# Substitutions in a nanobody against a bacterial Sel1 repeat protein

The target is a bacterial Sel1 repeat family protein.

Target sequence: MILADYIAGEEANQRGDRQTAFQEFYAAAQKGDGRAYGKLGSMYLYGLGTKKDYHQAYIWFHMGYLTGERESERFRDAASSMMNRKEYLKAVDAAEIQRVKLNLGTEPPQQMPPKPNR

Starting nanobody, numbered sequentially: QVKLEESGGGSVQTGGSLRLTCAASGRTSSISLMGWFRQAPGKEREFVSGILVFVGLVGYADSVKGRFTISRDNAKNTVDLQMNSLKPEDTAIYYCAANVGLSFDEDPDKYDYWGQGTQVTVSS

Co-folded model of the target and the binder:
Amino acid sequence: MILADYIAGEEANQRGDRQTAFQEFYAAAQKGDGRAYGKLGSMYLYGLGTKKDYHQAYIWFHMGYLTGERESERFRDAASSMMNRKEYLKAVDAAEIQRVKLNLGTEPPQQMPPKPNR
Amino acid sequence: QVKLEESGGGSVQTGGSLRLTCAASGRTSSISLMGWFRQAPGKEREFVSGILVFVGLVGYADSVKGRFTISRDNAKNTVDLQMNSLKPEDTAIYYCAANVGLSFDEDPDKYDYWGQGTQVTVSS
């Protein structure tokens, strides 16, 4: 049953039914189906099947990034660039809450040491 | 740079089908959006269909919804447009386009790269 929301979302997407695709990908993401994170983030970023919402786009692209979707980092950063500092800090806090809710780690699975900040 | 090449155009009778393919080469890893536009004689270039290549989200112009299907093959860097139930008003030069930025739009001015075009002719 977990897979039904994602599959229904993809079927709706393939038909161009953006509202249904959004609803199903939203449900799949809330249930922890990682395949939906980048799609949901994209739908919020571009206003596909929902109104543009850079706060929500940031959250879901961050979830995608944490599951190893490298492109989600780039799109997460694009969403953050559309927000002022106050909005960005709220999105960071909300993303941490969502990370904990979904029981995700704090770093992507294939981790490289970050460059030293010296 | 990115180079786009269209193929699959031709002539078909009303009700027929054609499949267009756009092959991308060059620095394709930066492509975020690929799409199809068309231009009939004396008309402006108009959006037909697009796909966000990393996530597979698609869009269609209302005039082709239900008749055209866009799909991708990221391993081959190709995007296909399956055109069914073709009508004479679908007659146009079809262009593949790509955006390497982070914008999604149906506005042709937002696309960075364009193919040469392929003619589709639908007869009565």

All structures and binding effects described here are computed predictions, not measurements.

## Variant 1: V58L

Binder V58, in CDR2, rests against target N13 and hydrogen-bonds to it through the backbone. The binder bearing V58L is predicted to engage the target about as tightly as the parent sequence does, so valine stays. Leucine keeps the hydrogen bond and shifts its packing to target Q14, suggesting that the backbone matters more here than the exact side chain.

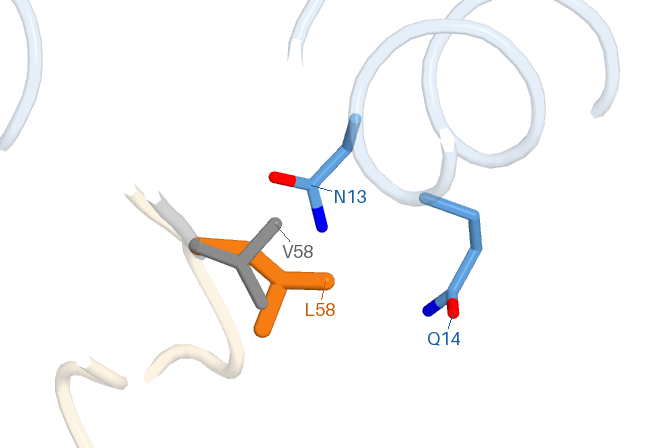
V58L beside target N13 and Q14, with the old side chain gray, the new one orange and target residues blue. Only one of the repeated predictions is pictured each time, with dashes for its possible hydrogen bonds; the text goes by what most predictions agree on, which may be fewer bonds.

## Variant 2: L102T

In CDR3, binder L102 lies against target F75 and A78 and makes a backbone hydrogen bond to Y46. I'd call L102T neutral for predicted binding, and it is not kept. Threonine preserves those contacts and adds target R74, which also bonds to the backbone of binder G101. These gains may offset the smaller hydrophobic surface.

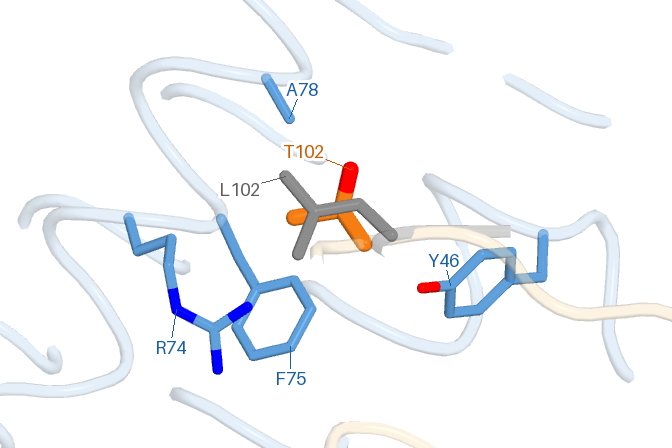
L102T with target Y46, R74, F75 and A78.

## Variant 3: S32N

Binder S32, in CDR1, only grazes target F75. S32N improves predicted binding and joins the parent sequence.

Asparagine packs against F75 and hydrogen-bonds to target R74, probably because its amide reaches farther than the serine hydroxyl. Elsewhere, binder L57 meets target L48 and binder Y60 meets target R15, while binder L102 loses its backbone bond to target Y46.

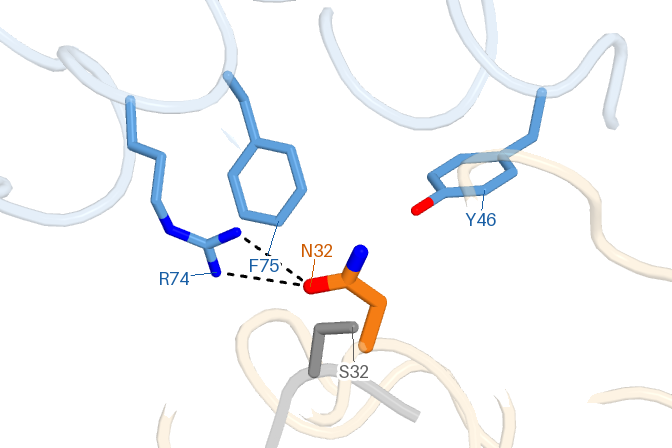
S32N with target Y46, R74 and F75.

## Variant 4: L57P

Binder L57, in CDR2, nestles among target K39, S42, M43 and L48. L57P is predicted to strongly disfavor complex formation, so leucine stays. The variant cannot be placed reliably on the target, leaving its contacts unknown. Proline plausibly removes leucine's hydrophobic reach and distorts a stretch of backbone that hydrogen-bonds to the target.

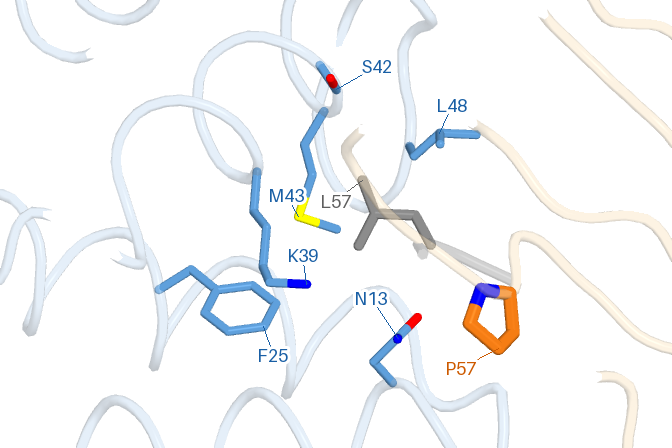
L57P overlaid on the parent's pose, with target N13, F25, K39, S42, M43 and L48.

## Variant 5: F54Y

The ring of binder F54, in CDR2, sits against target E71 and F75. F54Y seems not to matter for modelled binding, and the parent sequence is unchanged. Tyrosine touches the same residues, so the ring appears to do the work, with little gained from the hydroxyl.

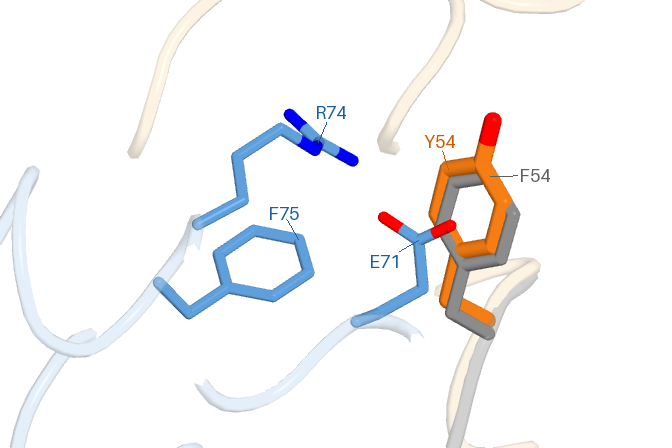
F54Y with target E71, R74 and F75.

## Variant 6: G59H

Binder G59, in CDR2, makes only glancing contact with target R18. The binder bearing G59H is expected to engage the target less tightly than the parent sequence does, and is dropped.

Histidine does no more with R18 than glycine does. Binder L102 regains its bond to target Y46, but binder N32, L57 and Y60 lose their respective contacts with target R74, L48 and R15. Adding a side chain here may shift how the nanobody sits.

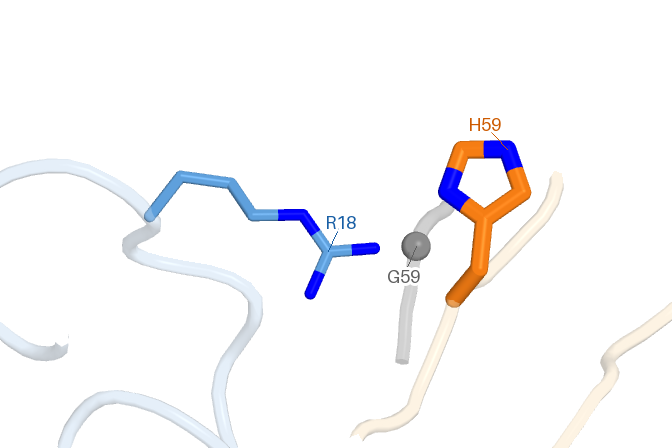
G59H with target R18.

## Variant 7: N32G+G59P

Binder N32 bonds to target R74 and leans on F75, while binder G59 brushes target R18. On the prediction, I'd call N32G+G59P a loser by a wide margin, and neither substitution is kept.

G32 has no stable target contact, and P59 only skims target R18 and L48. Binder Y60 loses target Q14 and R15, and binder L57 loses target L48, although binder L102 picks up target Y46 and R74. Removing the amide and stiffening CDR2 could both contribute, but this variant cannot separate them.

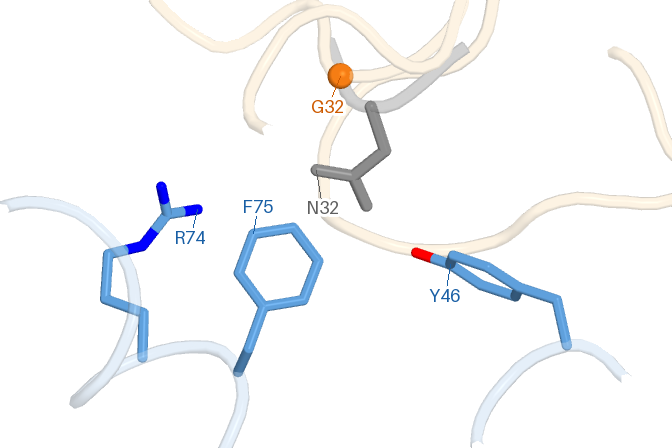
N32G with target Y46, R74 and F75.

## Variant 8: V58P

Binder V58 now touches target N13 and Q14 and retains its backbone bond to N13. V58P greatly weakens predicted binding, so valine stays.

Proline hardly contacts N13, and the backbone bonds to it from binder positions 56 and 58 disappear. Binder Y60 also loses target Q14 and R15. Unlike valine and leucine, proline has no backbone NH and restricts the chain's shape, which probably disrupts this network.

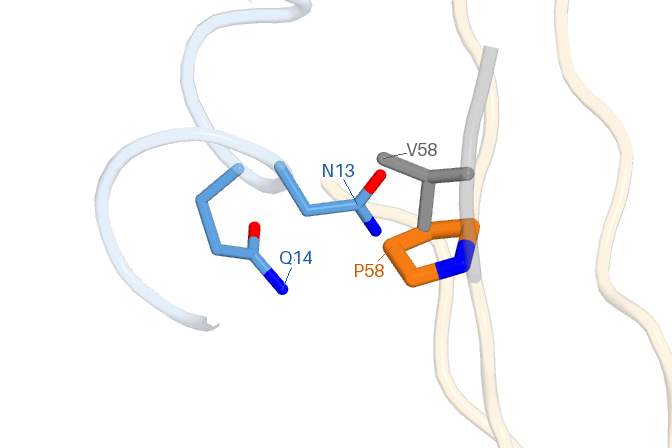
V58P with target N13 and Q14.

## Variant 9: V55T+S103D

Binder V55, in CDR2, packs against target K39 and S42, with a backbone bond to K39. Binder S103, in CDR3, lightly touches target Y46. In the model, V55T+S103D likely favors complex formation, and both substitutions enter the parent sequence.

T55, similar in shape to valine, keeps the same contacts. D103 forms a salt bridge with target K52, and binder F54 gains contact with target E69. The charge pair is the most visible explanation, though neither substitution is tested alone.

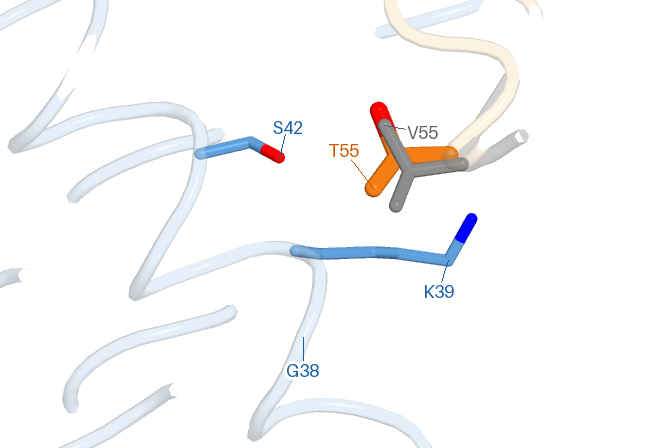
V55T with target G38, K39 and S42.

## Variant 10: N99L

Binder N99, in CDR3, has no persistent contact with the target. N99L seems to make no difference to computed binding and is not adopted. Leucine finds no partner either, so its hydrophobic surface presumably goes unused.

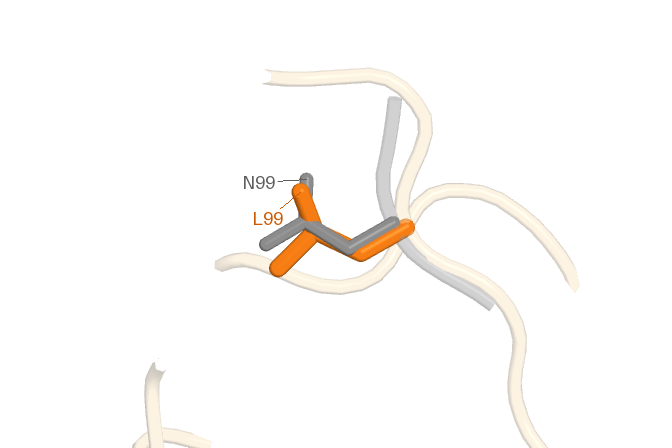
N99L, with no target residue near enough to be shown.

## Variant 11: V58P

In the parent sequence that now carries T55 and D103, binder V58 still packs against target N13 and bonds to it through the backbone. The binder bearing V58P is predicted to engage the target less tightly than this parent does, and is discarded.

Proline keeps the packing, but the bonds from binder positions 56 and 58 to N13 are lost again. Binder L57 also loses target M43, and binder Y60 loses target R15. A penalty in both backgrounds supports the idea that this backbone needs to remain free to hydrogen-bond.

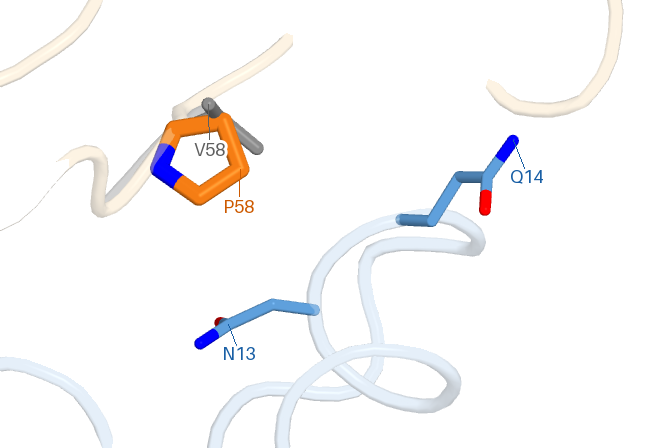
V58P in the updated parent, with target N13 and Q14.

## Variant 12: F104W

Binder F104, in CDR3, lies against target Y46 and L48. I'd call F104W a winner for predicted binding, and it joins the parent sequence. Tryptophan keeps L48 and trades Y46 for target R18. Its larger ring system may bridge the leucine and the arginine, whose long chain and flat, charged tip both pack well against aromatic faces.

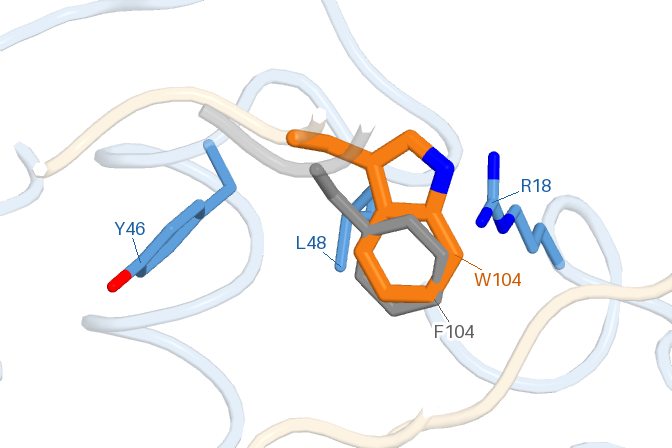
F104W with target R18, Y46 and L48.

## Variant 13: L102Q

Binder L102 covers target F75 and A78. L102Q weakens modelled binding, so leucine stays. Glutamine keeps A78 but loses F75, while binder L57 loses target S42 and binder W104 gains target Y46. Since threonine is tolerated in an earlier parent, polarity alone is an unlikely cause. More probably, glutamine gives up nonpolar packing at this position without replacing it.

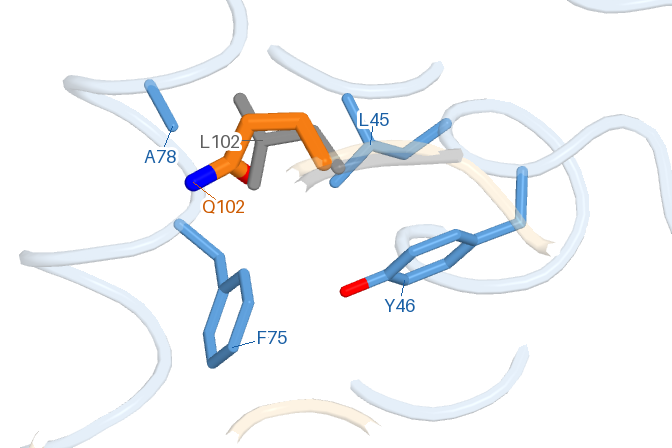
L102Q with target L45, Y46, F75 and A78.

## Variant 14: L102I

Isoleucine now replaces the same binder leucine, which contacts target F75 and A78. L102I is predicted to leave complex formation essentially unaffected, and is not kept. Isoleucine settles against target L45 and M82 instead, apparently exchanging one hydrophobic patch for a comparable one.

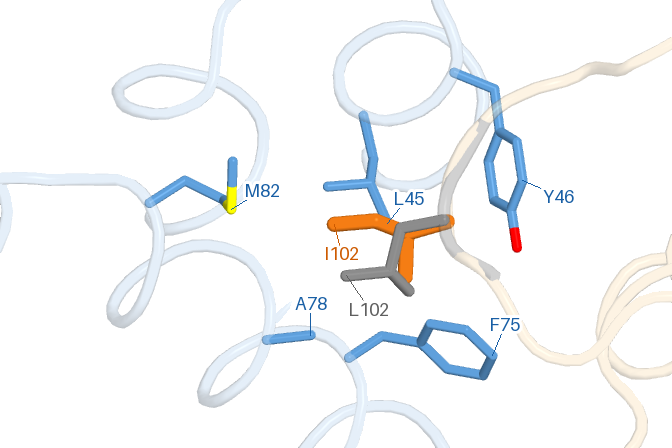
L102I with target L45, Y46, F75, A78 and M82.

## Variant 15: F54Y+G59W

Binder F54 is now surrounded by target F61, E69, E71, S72 and F75, while binder G59 just reaches target R18. F54Y+G59W seems to hurt predicted binding badly, and the parent sequence stands.

Y54 hydrogen-bonds to target E69 and S72 but leaves F61, and W59 packs against target R18 and L48. Meanwhile binder W104 loses R18, and binder T55 and L57 lose target S42. W59 may compete with W104 for the same surface. That would fit the neutral F54Y and unfavorable G59H seen earlier, although neither substitution is isolated in this parent.

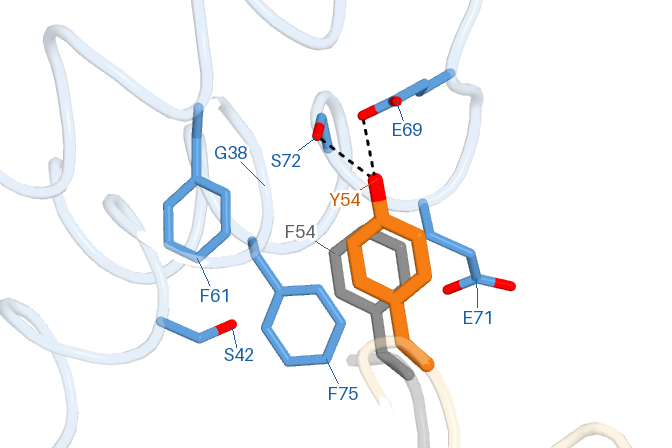
F54Y with target G38, S42, F61, E69, E71, S72 and F75.

## The resulting design: S32N+V55T+S103D+F104W

The best design carries these four substitutions and is predicted to bind far better than the starting nanobody, with a confidently modelled interface.

Final sequence: QVKLEESGGGSVQTGGSLRLTCAASGRTSSINLMGWFRQAPGKEREFVSGILVFTGLVGYADSVKGRFTISRDNAKNTVDLQMNSLKPEDTAIYYCAANVGLDWDEDPDKYDYWGQGTQVTVSS

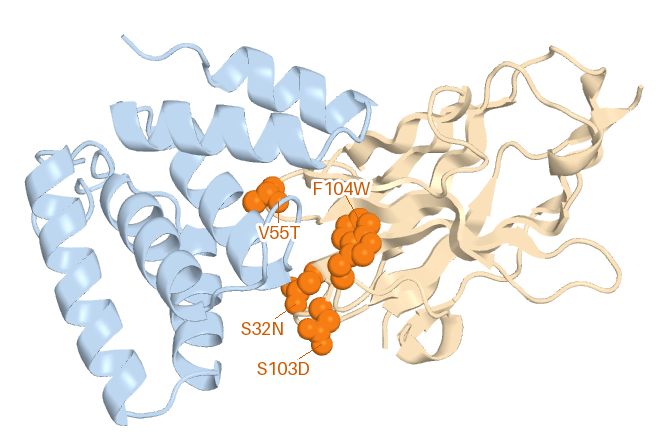
The final complex, with the target pale blue, the binder pale orange and side chains that differ from the start shown as orange spheres.

## What this target wants from a binder

The predictions favor an interface built around CDR2. Binder L52 rests on target Y46, an aromatic ring at binder position 54 meets target E71 and F75, and binder L57 fills the space among target K39, S42, M43 and L48. Valine and threonine make the same contacts at position 55, and valine or leucine serves at 58. The backbone of this loop bonds to target N13, R18 and K39, and binder framework residue Y60 bonds to the backbone of target Q14.

Around this core, the predictions favor asparagine at binder position 32 to reach target R74, and tryptophan at 104 to cover target R18 and L48. Aspartate at 103, facing target K52, is favored in combination with binder T55. Binder position 102 accepts leucine, isoleucine or threonine, each of which maintains nonpolar packing.

The predictions argue against proline at binder positions 57 and 58 and glutamine at 102. They also favor keeping glycine at 59, since every variant that replaces it fares worse, though only histidine is tested alone.